Researcher: The target is the HigA family addiction module antidote protein from Pseudomonadota.

Target sequence: MHMHNPAHPGEILKDWLDDLDQTIAGFADRIDVSRTTMSKIINGHSRVTADVDLRLAAALGTTEGYWLRIQTQRDLWEAKQQARPNIQRLALAA

Starting binder sequence: PSREERQRRALIKRLRRFATAIRAQEGTPKELLTLLPLFIKKGRRTPSEESKEVVAKLEELYKEAKKEPNSSDAYPEAAQQVEELLEELEKEQ

A model of the two together, with the target as the first chain:
Amino acid sequence: MHMHNPAHPGEILKDWLDDLDQTIAGFADRIDVSRTTMSKIINGHSRVTADVDLRLAAALGTTEGYWLRIQTQRDLWEAKQQARPNIQRLALAA
Amino acid sequence: PSREERQRRALIKRLRRFATAIRAQEGTPKELLTLLPLFIKKGRRTPSEESKEVVAKLEELYKEAKKEPNSSDAYPEAAQQVEELLEELEKEQ
Repeated sequence: MHMHNPAHPGEILKDWLDDLDQTIAGFADRIDVSRTTMSKIINGHSRVTADVDLRLAAALGTTEGYWLRIQTQRDLWEAKQQARPNIQRLALAA
Repeated sequence: PSREERQRRALIKRLRRFATAIRAQEGTPKELLTLLPLFIKKGRRTPSEESKEVVAKLEELYKEAKKEPNSSDAYPEAAQQVEELLEELEKEQ
């Protein structure tokens, strides 16, 4: 089922950090990511990479790929808000 | 916008982020068991009539998830229930 207007991964990450009493700068230092990169991810100006997902999994205990899946949910929803071309399904050989 | 309306909008936004986080989970409810206590704790610190209702529902979900912490069934049910709460809150005017 497709969720309407799913949150960006950065918004959810910010919630985690706030709930765990972590500052953006302090958390960036913990996972060896620049403060600028972390800030851009949280504000939605940079994508979560596989490398960052693995760093988040190590620090937060999330399942590997968790943050990438959040990003994918948002990406697909955004793409569906645009007009979509009519693409004919390939015919399968019987 | 009234203070109550601002609190309601903030609750909706936070619950939407929470629903998104649950929906992305695969397999066992690992992230759910982490997120629910944090959401519940924060909701109790800033109570409103609507937040009390949401917290009570989430406490029920937490109890159910704890009964079978390795069950993959808890995640779809929790996501659906949170999304139903969102729909209820978004309808109110």

Modeller: Every structure and every effect on binding described here comes from computation, not experiment.

Researcher: What happens with R16G and A21V in the binder's first helix? R16 lies against target M3 and N5 and hydrogen-bonds to the H4 backbone. A21 touches target I12, and its backbone bonds to Y66.

Modeller: The variant is less likely to bind, by the model, so the start remains the working design. No reliable bound arrangement emerges. Glycine may loosen the helix, or branched valine may crowd the target.

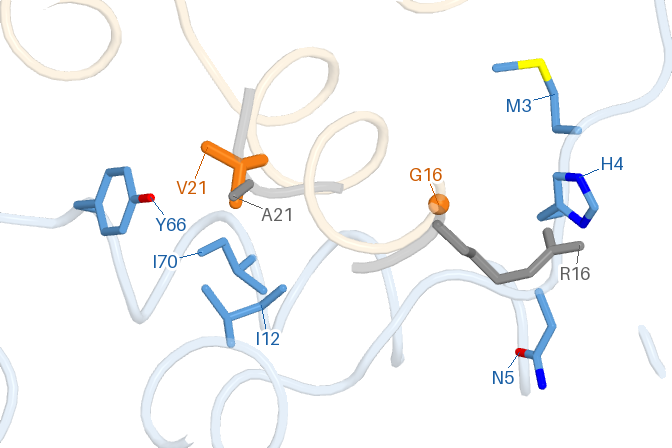
Binder swaps R16G and A21V near target M3, H4, N5, I12 and Y66, with old side chains gray, new ones orange and target residues blue. Throughout, dashed lines are the polar contacts of just the one model drawn; the text counts only contacts that most of the models share.

Researcher: And R17Y with A24M? Binder R17 touches target A7 and E11 and forms a salt bridge with D15, while A24 sits against target Y66, R69 and I70.

Modeller: Binding is predicted to be less likely, and neither swap stays. The model cannot place this binder with confidence, so contacts cannot tell us which swap is responsible.

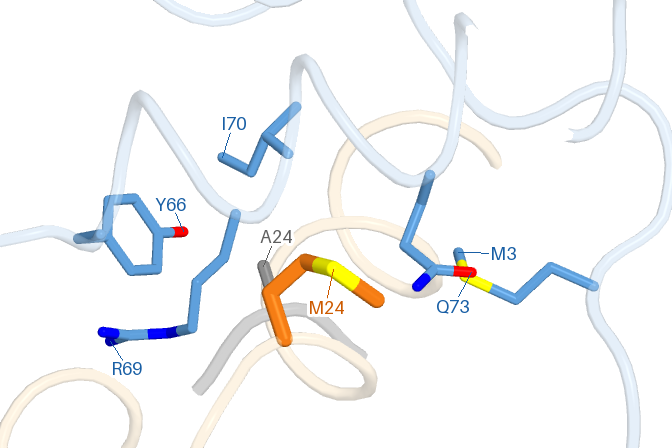
Binder swap A24M near target Y66, R69, I70 and Q73.

Researcher: Suppose A24M comes instead with L86R, in the fourth helix, where leucine only grazes target M3?

Modeller: That is about as likely to bind, by the model, and the working design stands. M24 keeps alanine's contacts and adds target Q73, while R86 finds no lasting partner. Other contacts come and go. Methionine seems tolerated, which casts suspicion on R17Y in the previous pair.

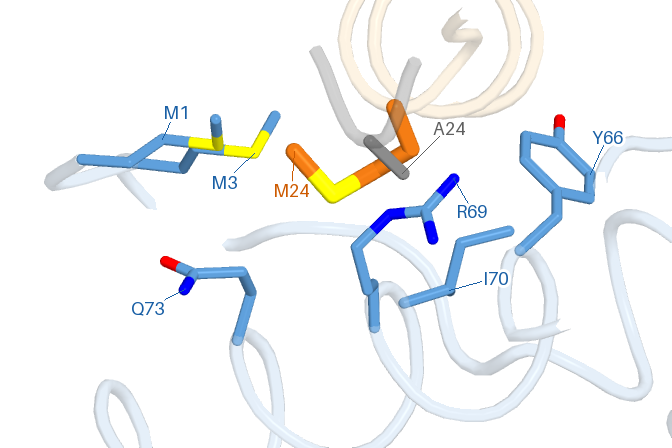
Binder swap A24M with target Y66, R69, I70 and Q73.

Researcher: What about L38M in the second helix? The leucine rests against target D19.

Modeller: The model finds this far more likely to bind, and it becomes the working design. M38 touches target D15 and W16 as well as D19, and binder K41 gains a salt bridge to D19. Methionine's longer, unbranched chain probably bends to fit against the tryptophan where leucine could not.

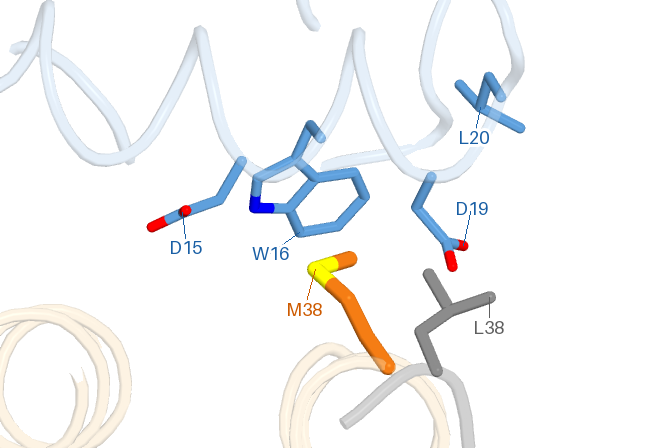
Binder swap L38M beside target D15, W16, D19 and L20.

Researcher: How do A21L and K42L fare? Binder A21 meets target I12 and Y66, and K42 now pairs with target D15.

Modeller: They leave the binder far less likely to bind in the prediction, with no dependable placement, and are dropped. Leucine may be too bulky at position 21, as valine may have been, though neither swap came alone.

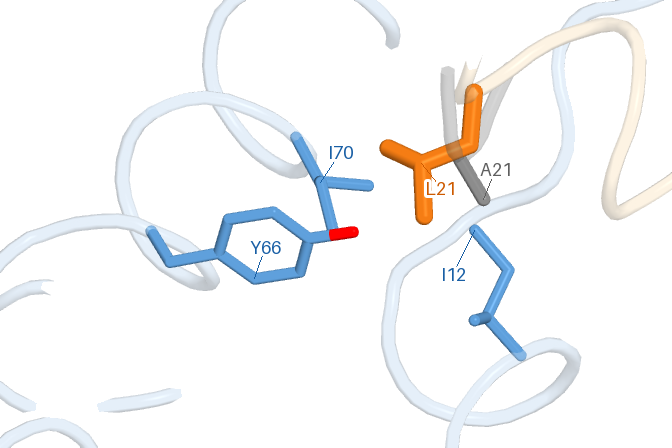
Binder swap A21L near target I12, Y66 and I70.

Researcher: And K41R, at the second-helix lysine that bridges to target D19?

Modeller: Binding becomes more likely, by the model, so R41 is kept. The bridge persists, and binder K42 adds a hydrogen bond to the target's D15 backbone. Arginine's broad charged tip may meet the carboxylate at a better angle.

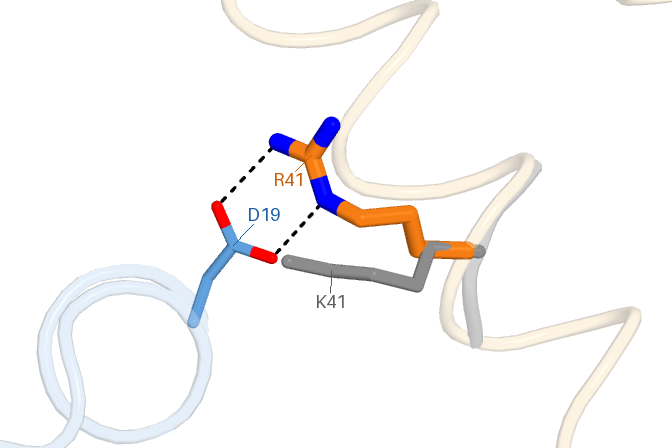
Binder swap K41R beside target D19.

Researcher: Back at binder L86, with its glancing contact to target M3, what does L86Y do?

Modeller: It makes predicted binding less likely, so leucine stays. Tyrosine merely brushes target H4, while binder R16 gains contacts with target N5, A7 and E11. Those changes don't explain the decline.

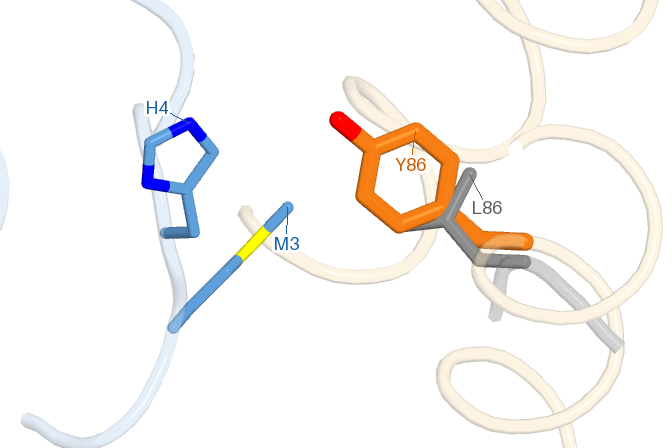
Binder swap L86Y near target M3 and H4.

Researcher: What of T20L with A21W? Binder T20 nestles against target P6, A7 and I12 and hydrogen-bonds to the A7 backbone. Its neighbour A21 also touches I12.

Modeller: By the model, this variant is far less likely to bind, and it is set aside. No trustworthy complex appears. Leucine lacks threonine's hydrogen-bonding hydroxyl, and both replacements are bigger, so they plausibly keep the helix from approaching closely.

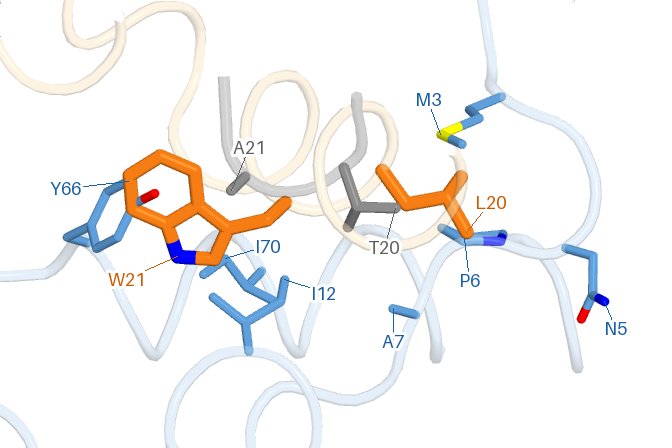
Binder swaps T20L and A21W, laid onto the earlier design's pose, near target P6, A7, I12 and Y66.

Researcher: And K30P, at the start of the second helix? The lysine hydrogen-bonds to the backbone of target G61.

Modeller: Binding is far less likely in the model, so K30 remains. Proline makes no stable target contact. It also directly follows binder P29, and consecutive prolines may distort the entry into the helix, which could matter more than the lost bond.

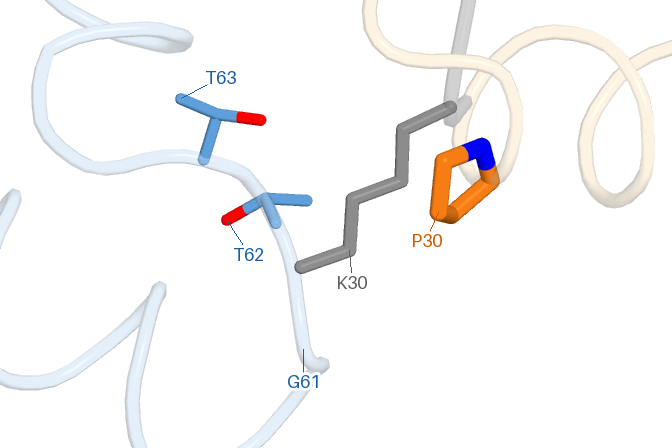
Binder swap K30P near target G61, T62 and T63.

Researcher: Take A19L with T34R. Binder A19, in the first helix, touches target M3, and T34, in the second, touches target W16.

Modeller: The pair is more likely to bind, by the model, and both join the working design. L19 still meets M3. R34 keeps W16 and adds a hydrogen bond to the target's L60 backbone, though binder R23 loses one to target M1. Leucine's larger nonpolar surface or arginine's reach could be helping.

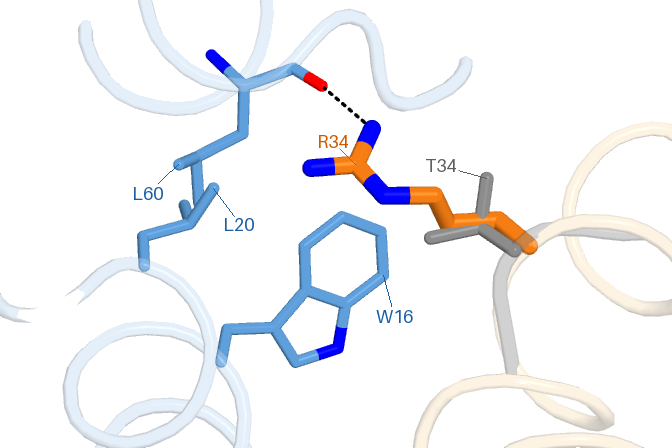
Binder swap T34R beside target W16, L20 and L60.

Researcher: What about A21S and E31L? Binder A21 still contacts target I12 and Y66. E31, in the second helix, hydrogen-bonds to target T63 and leans on Y66.

Modeller: The prediction is that binding becomes more likely, and both carry forward. S21 keeps the backbone bond to Y66 but loses I12, while L31 lies against target W16 and Y66. Binder Q25 now bonds to T63, and R34 bridges to target D19. Binder E26 and K30 let go of target R69 and G61, so those links look dispensable. Leucine probably suits the aromatic patch better than charged glutamate, and serine is small enough to fit, but their effects can't be separated.

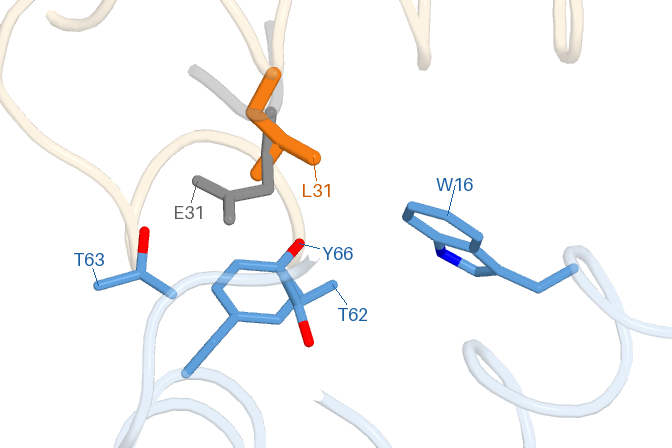
Binder swap E31L beside target W16, T62, T63 and Y66.

Researcher: And the loop swaps T28N and S72E? Neither original residue has a lasting target contact.

Modeller: Together they make binding far less likely, by the model, and are discarded. N28 gains a hydrogen bond to target T63, while E72 stays unengaged. However, binder T20, R34 and M38 lose their respective links to target P6, D19 and D15. An altered loop may shift how the helices sit.

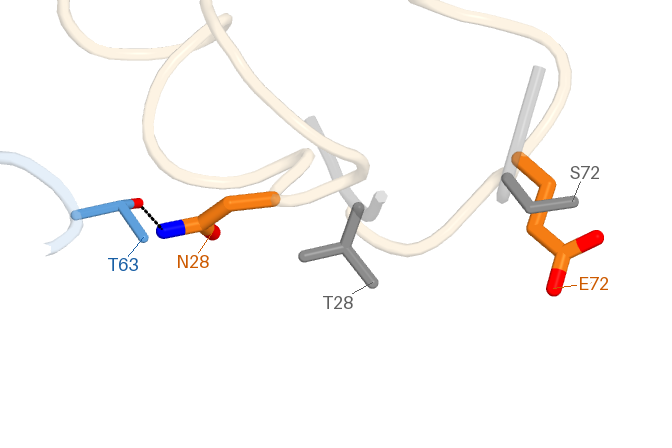
Binder swaps T28N and S72E, with target T63.

Researcher: Does L58I matter? That third-helix leucine doesn't engage the target.

Modeller: The model makes it less likely to bind, so L58 stays. Isoleucine doesn't engage either, but second-helix contacts rearrange, with binder M38 and F39 losing target D15. Branching nearer the backbone may disturb the binder's own packing.

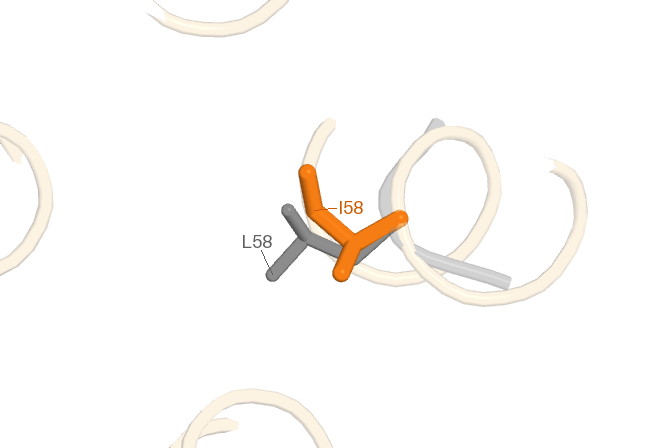
Binder swap L58I, with no target residue close enough to draw.

Researcher: How about R14A in the first helix and L32M in the second? Neither position holds a steady target contact in the working design.

Modeller: This variant comes out far less likely to bind in the model and isn't kept. The new residues also lack target partners, and binder K42 loses its bond to the target's D15 backbone. That seems too little to explain so large a drop.

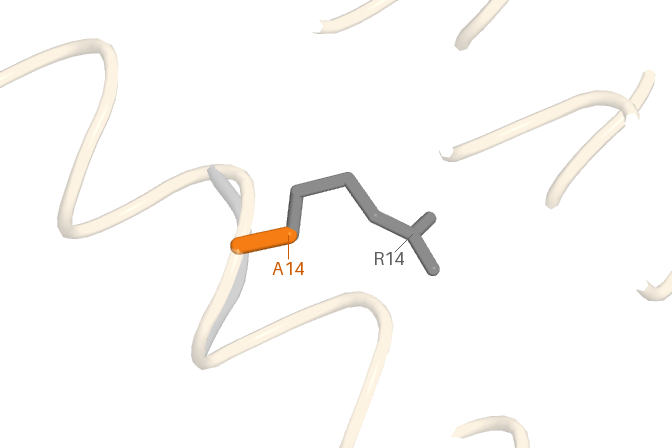
Binder swap R14A, with no target residue close enough to draw.

Researcher: And A56P with K57R, both third-helix positions off the interface?

Modeller: Less likely to bind, by the model, so the working design is unchanged. Neither replacement reaches the target. Binder R34 trades target D19 for L60, and binder T20 and M38 lose target P6 and D15. Proline could kink the helix, though its effect isn't isolated.

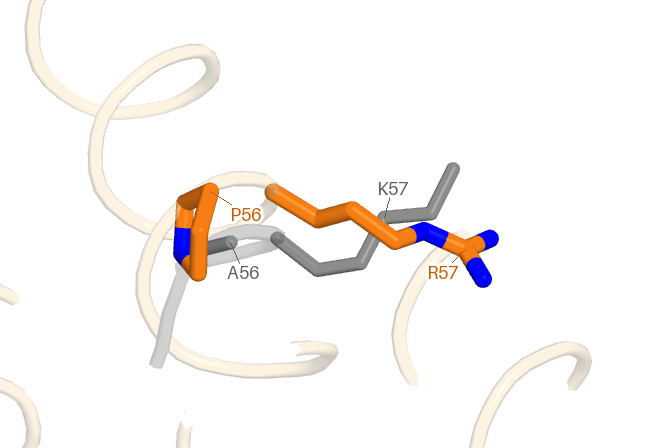
Binder swaps A56P and K57R, with no target residue close enough to draw.

Researcher: What does P29K do? The proline sits in the loop before the second helix, without a regular target partner.

Modeller: Predicted binding becomes far less likely, and proline is retained. Lysine finds no partner either, while binder F39 and K42 lose contacts with target D15. Proline's rigidity may help position the helix that follows.

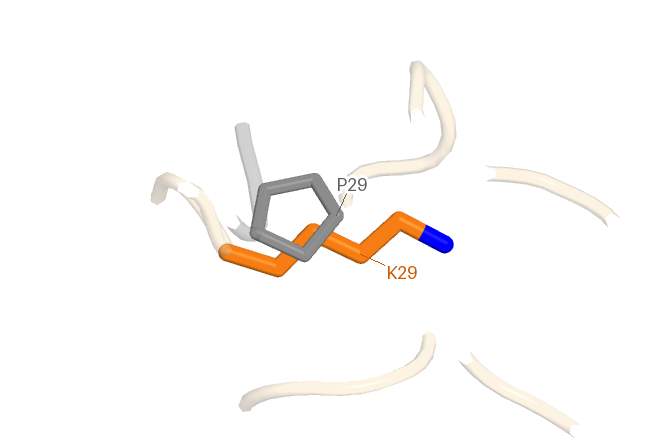
Binder swap P29K, with no target residue close enough to draw.

Researcher: And binder K66Q, at a third-helix lysine clear of the target?

Modeller: Binding is about equally likely, by the model, so the swap isn't adopted. Glutamine also stays clear and the interface is unchanged, suggesting that this charge matters little.

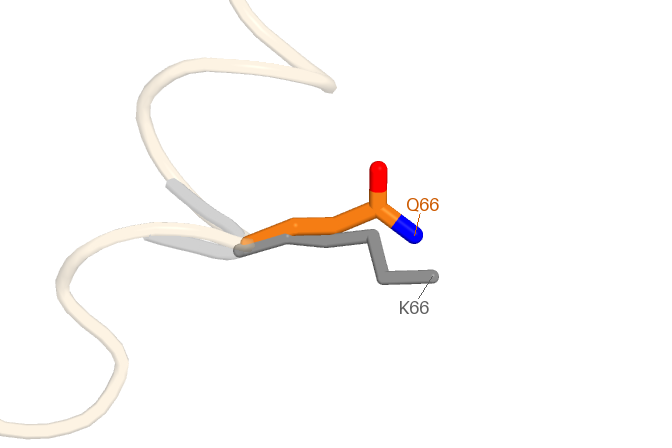
Binder swap K66Q, with no target residue close enough to draw.

Researcher: What about R17Y alone? The arginine still touches target A7 and E11 and bridges to D15.

Modeller: The model rates it far less likely to bind, and R17 stays. Tyrosine touches the same residues and hydrogen-bonds to E11, but cannot form the salt bridge. Binder R16, T20 and R34 also lose contacts. Positive charge seems important beside these acidic residues, consistent with the earlier R17Y variant.

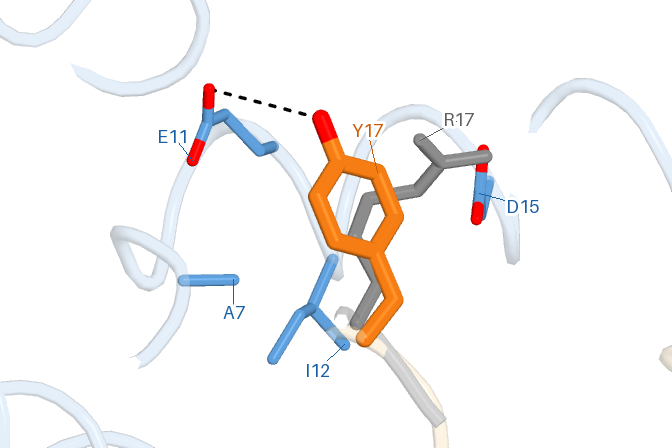
Binder swap R17Y beside target A7, E11, I12 and D15.

Researcher: And K42A with K66Q? Binder K42 forms both a salt bridge and a backbone-directed hydrogen bond with target D15, while K66 has no target partner.

Modeller: The predicted likelihood of binding hardly moves, and neither swap is taken up. Neither new residue holds the target, and binder R17 gains contact with target I12. Since K66Q was neutral alone, K42 looks expendable, perhaps because R17 already pairs with D15. That points toward A21L as the trouble in the earlier pairing with K42L.

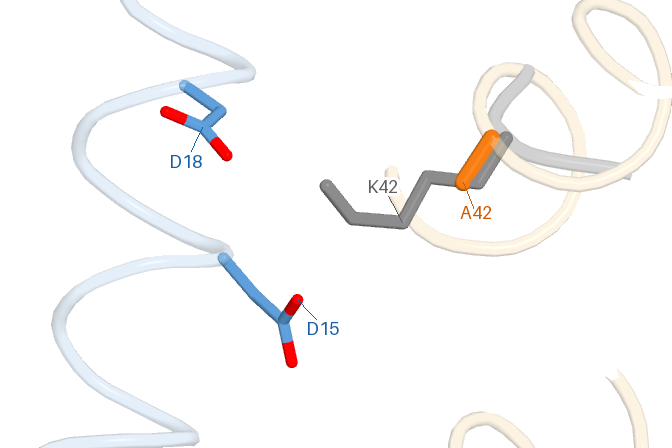
Binder swap K42A near target D15 and D18.

Researcher: Which design is best overall?

Modeller: The one carrying A19L, A21S, E31L, T34R, L38M and K41R. By the model, it is far more likely to bind than the start, and its interface is confidently predicted.

Final sequence: PSREERQRRALIKRLRRFLTSIRAQEGTPKLLLRLLPMFIRKGRRTPSEESKEVVAKLEELYKEAKKEPNSSDAYPEAAQQVEELLEELEKEQ

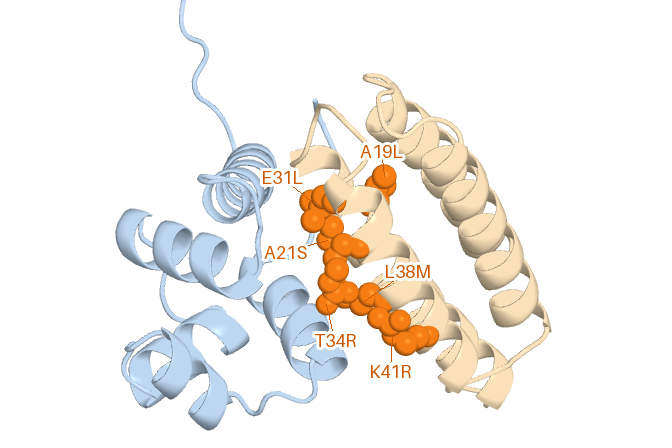
The whole final complex, with the target pale blue, the binder pale orange and side chains that differ from the start as orange spheres.

Researcher: So what does this target want from a binder?

Modeller: The predictions favor two helices sharing the interface. On the first, they favor arginine at binder position 17 against target D15, and small residues at 20 and 21, with T20 bonding to the target's A7 backbone. Binder R16 and L19 meet the target's N-terminal loop, while position 24 accepts alanine or, apparently, methionine.

On the second helix, they favor nonpolar side chains around target W16: most clearly binder M38, alongside L31 and L35. Arginines at binder positions 34 and 41 complement target D19. Of the retained swaps, only L38M and K41R show their benefit alone.

The predictions argue against tyrosine at binder position 17, proline at 30 and probably bulk at 20 or 21. They also favor keeping binder P29 and L58, which don't hold the target themselves but may keep the contacting helices in place.